The target is a Halobacterial output domain-containing protein from Halobacteria.

Target sequence: MGDELFCGRYVWSSTTPTVAIVNAIAGIENVDPTDLPVTLNTALYDHIDPEALDTLVTTSNDPKLSFAIDEYRIEIDGNQLFIVPDSDW

Starting antibody Fv, numbered sequentially along each chain: VH: QVQLQQSGPEVVKPGASVKMSCKASGYTFTNYWMHWVRQKPGQGLDWIGYIDPEDGETDYDEKFKGKATLTSDTSTSTAYMELSSLRSEDTAVYYCARLKYSPNWIIMSPYWGQGTLVTVSS VL: DIVMTQSPDSLAVSLGERVTMNCKSSQSVFDSDLELNLLAWYQQKPGQSPKLLIYWASRRLSGVPDRFSGSGSGTDFTLTISSVQAEDVAVYYCQQFLEGMTFGGGTKLEIK

Folding the sequences together gives this model.
Amino acid sequence: MGDELFCGRYVWSSTTPTVAIVNAIAGIENVDPTDLPVTLNTALYDHIDPEALDTLVTTSNDPKLSFAIDEYRIEIDGNQLFIVPDSDW
Amino acid sequence: QVQLQQSGPEVVKPGASVKMSCKASGYTFTNYWMHWVRQKPGQGLDWIGYIDPEDGETDYDEKFKGKATLTSDTSTSTAYMELSSLRSEDTAVYYCARLKYSPNWIIMSPYWGQGTLVTVSS
Amino acid sequence: DIVMTQSPDSLAVSLGERVTMNCKSSQSVFDSDLELNLLAWYQQKPGQSPKLLIYWASRRLSGVPDRFSGSGSGTDFTLTISSVQAEDVAVYYCQQFLEGMTFGGGTKLEIK
């Protein structure tokens, strides 16, 4: 399992959250975004509507949300995207 | 997964040189800087320097200039450190660690290499 | 060069006590492009390699007990252990990675 710790800063009007998440995970796994496993794409759709995510974040002044996909925790805090190992609590 | 596998322990005499390795796997070697750290027995951690495998650029802490030489081989995804003119106070464990960031993102790994023990004795 | 200074050099406490240790950098370790403090805390037990506890000043690595917390920004940082356990005996190092990697001298924690 990957234990990588990612943080990126974005302008959400220029890069949508869904694109940022896909690109960040591709960077962590060092693959082309189009080569990501189908299960990752399915997991994203199972946990959150990408269009709804993008709309919520790009229209909010200070978005703050967190959700898990597989072993990753995805966090958006203002302009920052974090992708870190999900921890049990 | 990312792995950093360091070469085995070395026992050398004063005045000798040693070259140790840190083999990377599970990622694109040239996308990340490789840092090196020294820990003398019972002491803290001293940063030695880093190499950018993409262009071979290096930077060293002042006290390791002339002592340490960092190189890499992209064909084998391996970073190297050579220590020259070894003295007994160079006895230590030497670690490698990966880090990379761009203007707007950073990826780091919580794992270092397992360390290479170098013992300098007569 | 960014110099990292830790205090105290050592402390001895009773089980269950709260411990606070400090780390100060000679210049800010805040990266304005990322909006992150590039500061980490490591635990090193005798005979072992260092293990990451806290990254980016305040984020706990998965699997690290809740009693560990990091705080601070810019040049002044704190590691807190809310209720010390026997297995917490170790040396704790802060480390910046804005420019190279430089470490504090360590704080040794002992149980009295």

All structures and binding outcomes here are computed predictions, and experiments might show otherwise.

## Round 1: Thr28, Leu34 and Arg59

Heavy-chain T28V with light-chain L34V/R59I ranks far worse than the starting design, which remains the reference. Originally, heavy-chain Thr28 hydrogen-bonds to target Asn30, the light-chain Leu34 backbone bonds to target Gln80, and light-chain Arg59 forms a salt bridge with target Glu75 while resting against Phe82. The variant cannot be placed reliably. Losing the hydroxyl or the charge may matter, but the effects cannot be separated.

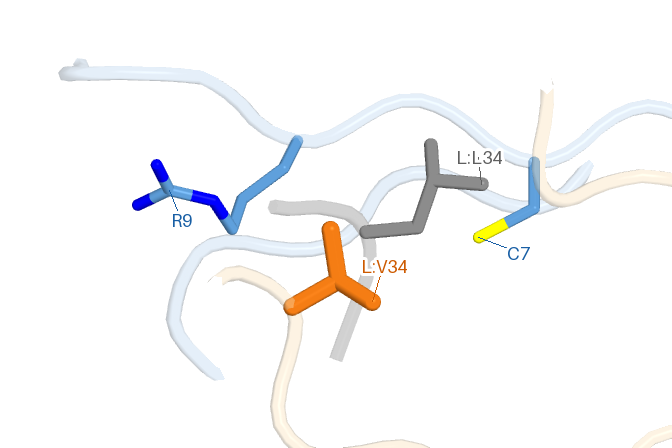
Light-chain L34V is overlaid on the reference pose, with the old side chain gray, the new one orange, and target Cys7 and Arg9 blue. In every panel, a dashed line is a polar contact in that particular model; only those that persist from model to model count as bonds in the text.

## Round 2: Thr28, Arg59 and Ser62

Heavy-chain T28A with light-chain R59K/S62V is predicted to be very damaging. Alanine cannot supply threonine's side-chain hydrogen bond to target Asn30, while light-chain Ser62 only grazes target Pro85 and Ser87. Lysine keeps the charge that complements target Glu75 but lacks arginine's reach and flat guanidinium group. With the binding geometry uncertain, the cause remains open.

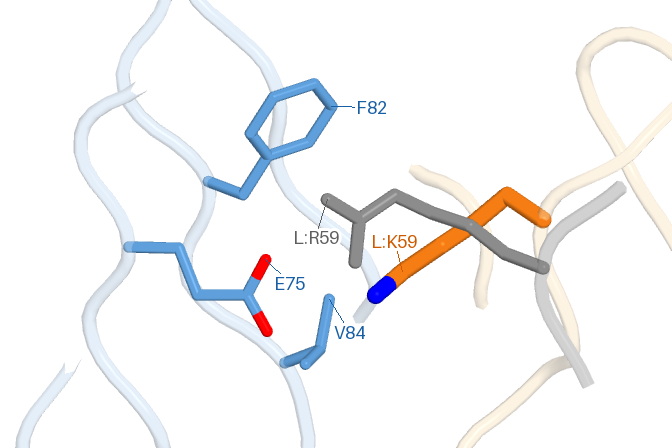
Light-chain R59K is overlaid on the reference pose near target Glu75, Phe82 and Val84.

## Round 3: Met108

Heavy-chain M108L gives a poorer predicted binder and is not kept. Both residues form a backbone-to-backbone hydrogen bond with target Leu5 and lie against it, so the contacts do not explain the decline.

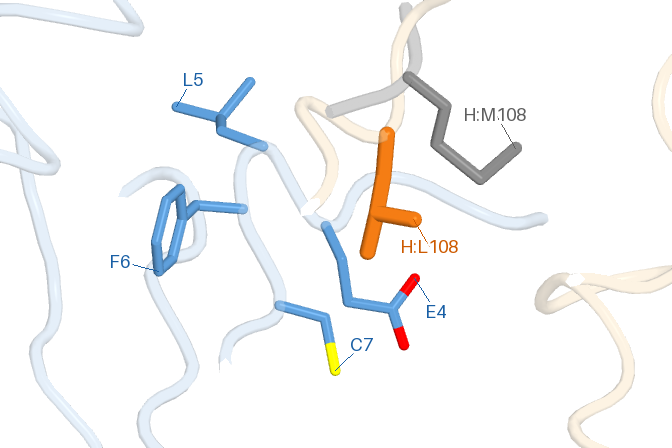
Heavy-chain M108L is shown with target Glu4, Leu5, Phe6 and Cys7.

## Round 4: Asn104, Ile106 and Glu35

For heavy-chain N104Q/I106A with light-chain E35G, the predicted effect is strongly negative. In the reference, heavy-chain Asn104 and Ile106 pair backbones with target Arg9 and Cys7, respectively. Ile106 also covers that cysteine, and light-chain Glu35 lies along target Arg9. No dependable pose emerges, though alanine and glycine plausibly remove packing and loosen the loops.

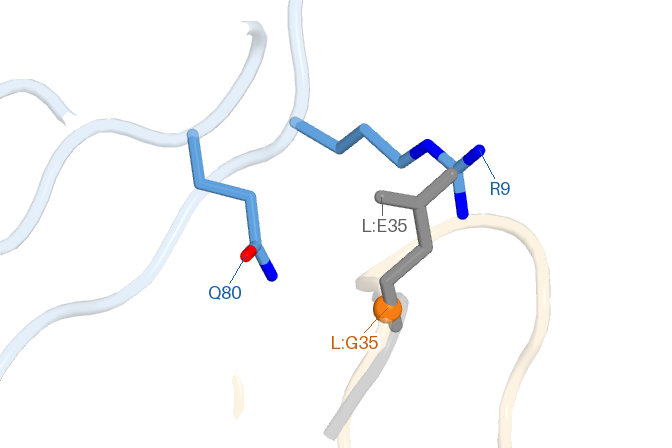
Light-chain E35G is shown with target Arg9 and Gln80.

## Round 5: Tyr27 and Arg59

Heavy-chain Y27F with light-chain R59Y ranks much worse. Heavy-chain Tyr27 has no consistent target contact, whereas light-chain Arg59 pairs with target Glu75, a salt bridge that tyrosine cannot form. That loss is the likelier explanation, although the mutations are not separated and the variant's placement is unresolved.

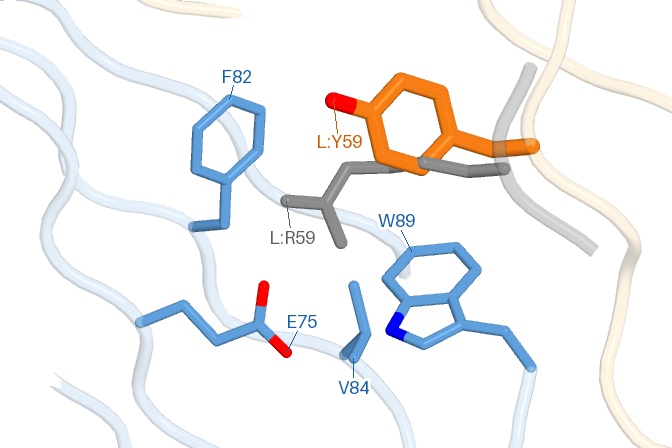
Light-chain R59Y is shown with target Glu75, Phe82, Val84 and Trp89.

## Round 6: Ile106, Tyr55 and Trp56

Heavy-chain I106L with light-chain Y55V/W56Y is predicted to be severely harmful. In the reference, light-chain Trp56 spans target Leu5, Phe6, Cys7 and Phe82, light-chain Tyr55 covers target Leu5 and Val84, and heavy-chain Ile106 meets target Cys7. Smaller or reshaped side chains may cover this hydrophobic patch poorly, but there is no trustworthy pose to confirm it.

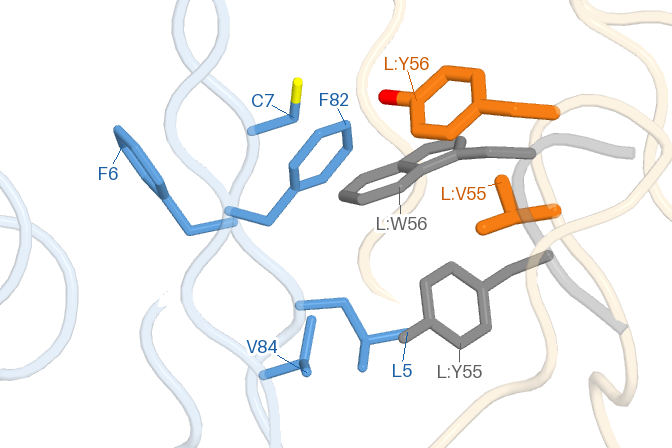
Light-chain Y55V/W56Y is overlaid on the reference pose beside target Leu5, Phe6, Cys7, Phe82 and Val84.

## Round 7: Trp105

Heavy-chain W105Y yields a better predicted binder, which becomes the reference. Tyrosine sits against target Phe6, as tryptophan does. The smaller aromatic ring may fit more comfortably, although the unchanged contact offers no clear reason for the gain.

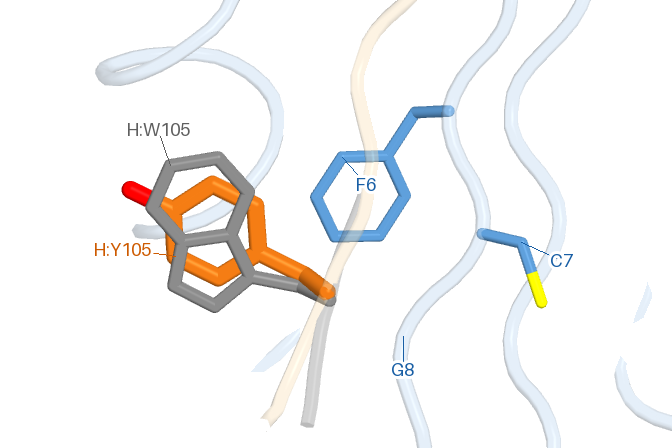
Heavy-chain W105Y is shown with target Phe6, Cys7 and Gly8.

## Round 8: Leu36 and Arg59

Light-chain L36S/R59Y ranks far worse than the new reference. Light-chain Leu36 normally nestles against target Cys7 and Phe82, a nonpolar surface ill suited to a small, polar serine. Tyrosine again removes the charge facing target Glu75. Either change could explain why the variant has no well-defined pose.

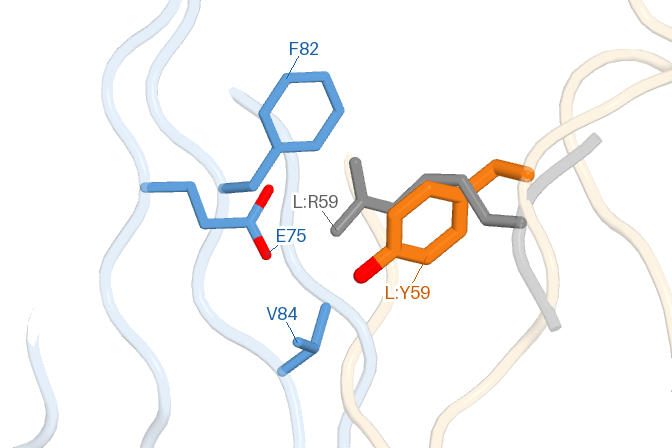
Light-chain R59Y is overlaid on the reference pose near target Glu75, Phe82 and Val84.

## Round 9: Met108 alongside Tyr105

Heavy-chain M108L, now on the W105Y background, is predicted to be tolerated, ranking about level with the reference. The backbone bond and packing with target Leu5 persist, leaving the difference from round 3 unexplained. The reference keeps methionine.

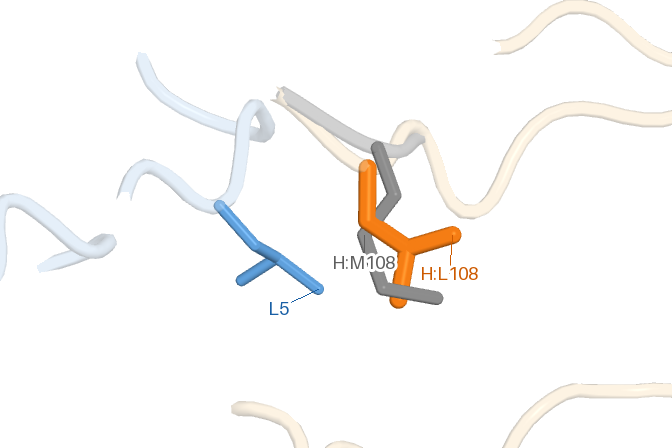
Heavy-chain M108L is shown with target Leu5.

## Round 10: Pro103, Ile107 and Tyr111

Heavy-chain P103D/I107V/Y111S is predicted to be advantageous, and all three mutations are carried forward. Heavy-chain position 103 has no persistent target contact before or after. Val107 packs against target Glu4 and Phe6, where isoleucine meets Phe6 and Ile28. Heavy-chain Ser111 gives up tyrosine's packing against target Asp3 but still hydrogen-bonds to it, suggesting that the ring is dispensable. No single mutation can be credited.

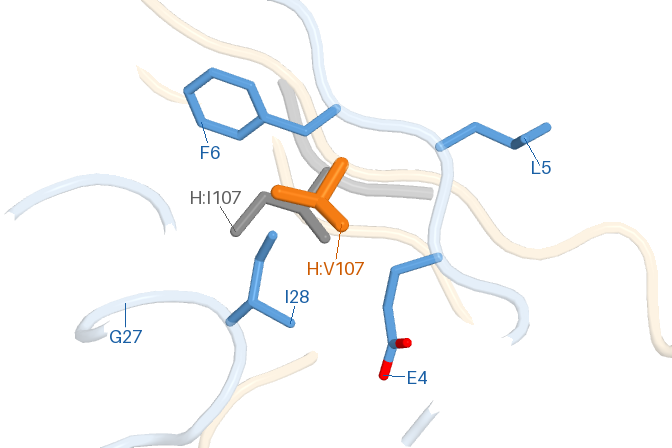
Heavy-chain I107V is shown with target Glu4, Leu5, Phe6, Gly27 and Ile28.

## Round 11: Pro110

The predicted effect of heavy-chain P110N is negative, so proline stays. Its ring rests on target Asp3, which asparagine scarcely reaches. The decline may reflect this lost packing or the loss of proline's restraint on the loop.

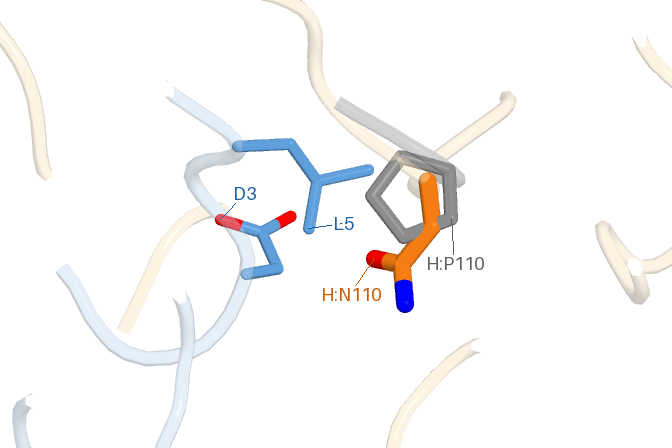
Heavy-chain P110N is shown with target Asp3 and Leu5.

## Round 12: Gly26 and Tyr32

Heavy-chain G26L/Y32P is predicted to be harmless but brings no clear gain, and the reference stands. Leucine loses glycine's faint contact with target Met1. Proline brushes only target Glu4, whereas tyrosine also brushes Ile28. Heavy-chain Ser109 gains a hydrogen bond to target Glu4. The lost contacts are marginal, which may explain the tolerance.

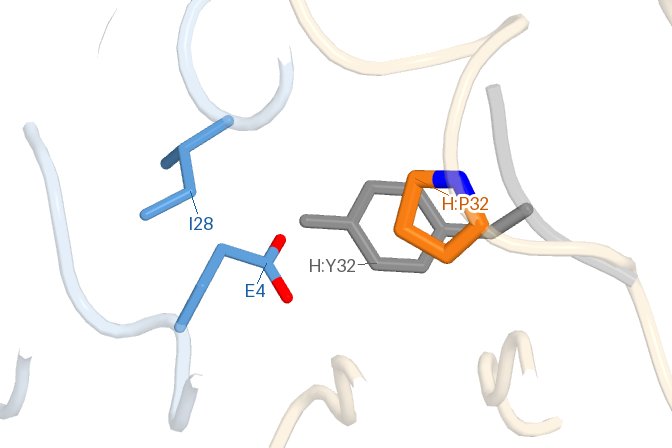
Heavy-chain Y32P is shown with target Glu4 and Ile28.

## Round 13: Tyr27 and Glu35

Heavy-chain Y27T with light-chain E35I ranks about the same and is not adopted. Isoleucine loses glutamate's salt bridge to target Arg9 but keeps the packing there and the backbone bond to target Gln80. Threonine, like tyrosine, grazes target Glu4, and also skims Ile28 and Asn30. Elsewhere in the heavy chain, Gln1 gains a hydrogen bond to target Asp3 and Tyr32 gains packing on target Glu4, while Arg98 loses its salt bridge to that glutamate and Val107 its packing on target Phe6. These changes may offset one another.

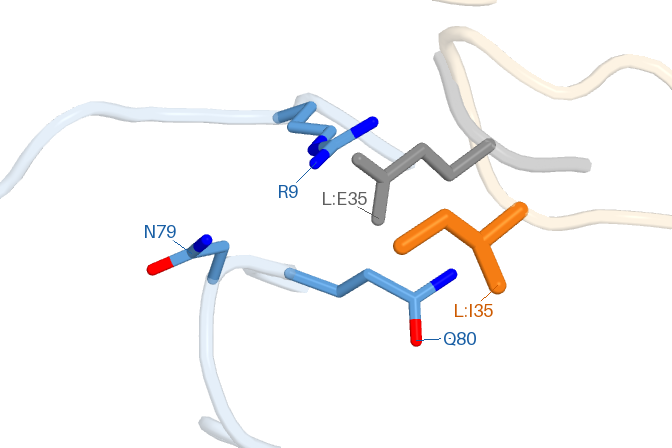
Light-chain E35I is shown with target Arg9, Asn79 and Gln80.

## Round 14: Tyr27 and Met108

Heavy-chain Y27Q/M108L ranks better and becomes the reference. Glutamine trades tyrosine's slight contact with target Glu4 for slight contacts with Met1 and Glu29, and leucine preserves methionine's interactions with target Leu5. Heavy-chain Asn31 gains a hydrogen bond to target Asn30, and heavy-chain Tyr32 settles against target Glu4. Since M108L alone brings no gain on earlier backgrounds, Y27Q may help by adjusting CDR-H1, but it is not tested separately.

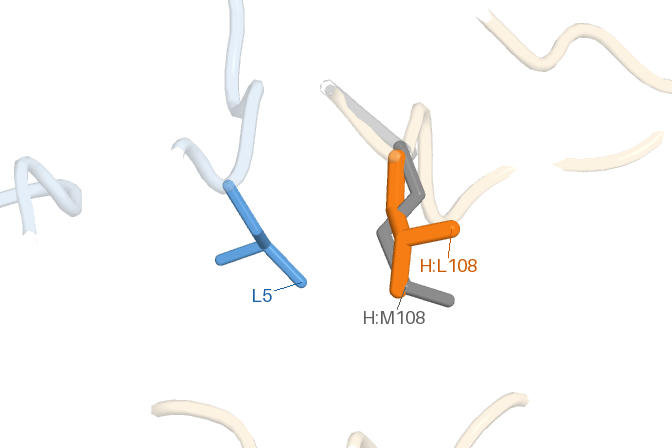
Heavy-chain M108L is shown beside target Leu5.

## Round 15: Leu34

Light-chain L34Y is a poorer predicted binder and is set aside. Tyrosine keeps the backbone bond to target Gln80 and adds packing against Cys7 and Arg9. Light-chain Asp33 gains contacts with target Arg9 and Gln80, as does light-chain Tyr55 with target Val84. However, heavy-chain Asn31, Asn104 and Ser111 lose hydrogen bonds to target Asn30, the Arg9 backbone and Asp3, respectively. The larger ring may improve local packing at the heavy chain's expense.

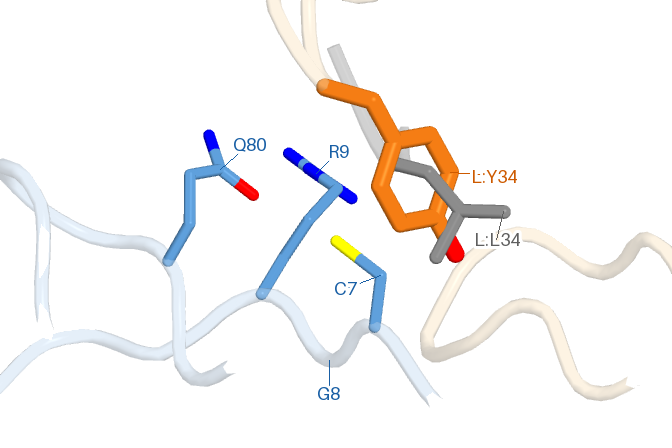
Light-chain L34Y is shown with target Cys7, Gly8, Arg9 and Gln80.

## Final design

The best design is the round 14 reference, a far better predicted binder than the start. It carries heavy-chain Y27Q/P103D/W105Y/I107V/M108L/Y111S and an unchanged light chain.

Final sequence: VH: QVQLQQSGPEVVKPGASVKMSCKASGQTFTNYWMHWVRQKPGQGLDWIGYIDPEDGETDYDEKFKGKATLTSDTSTSTAYMELSSLRSEDTAVYYCARLKYSDNYIVLSPSWGQGTLVTVSS VL: DIVMTQSPDSLAVSLGERVTMNCKSSQSVFDSDLELNLLAWYQQKPGQSPKLLIYWASRRLSGVPDRFSGSGSGTDFTLTISSVQAEDVAVYYCQQFLEGMTFGGGTKLEIK

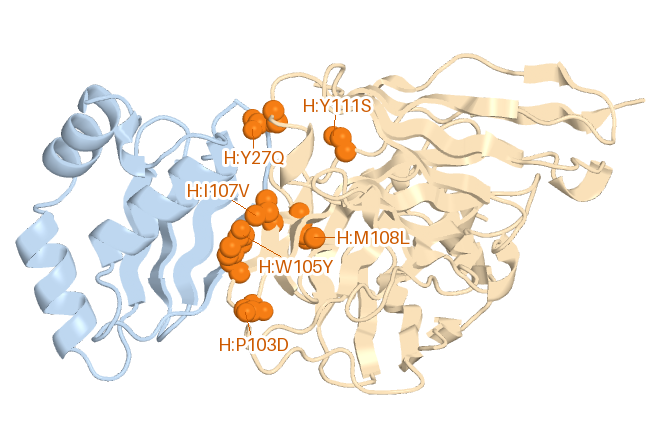
The final complex is shown with the target pale blue, the binder pale orange and the side chains that differ from the start as orange spheres.

The predictions favor a CDR-H3 that pairs with the target's strand, joining the backbones of heavy-chain 104, 106 and 108 to target Arg9, Cys7 and Leu5. In the heavy chain, they prefer tyrosine over tryptophan at 105, against target Phe6, and proline at 110, against target Asp3. Valine at 107, leucine at 108 and serine at 111 suit the final combination, while heavy-chain Arg98 complements target Glu4, and heavy-chain Thr28 and Asn31 meet target Asn30.

In the light chain, the predictions favor keeping hydrophobic Leu36 and aromatic Tyr55 and Trp56 over the target's Leu5, Cys7 and Phe82 patch, with Arg59 facing target Glu75. Every variant altering these positions ranks far worse, though always with several mutations at once. Light-chain position 35 may need packing against target Arg9 more than charge. The changes to avoid appear to be shrinking this hydrophobic cover, replacing light-chain Arg59, and adding bulk at light-chain 34 that costs hydrogen bonds elsewhere.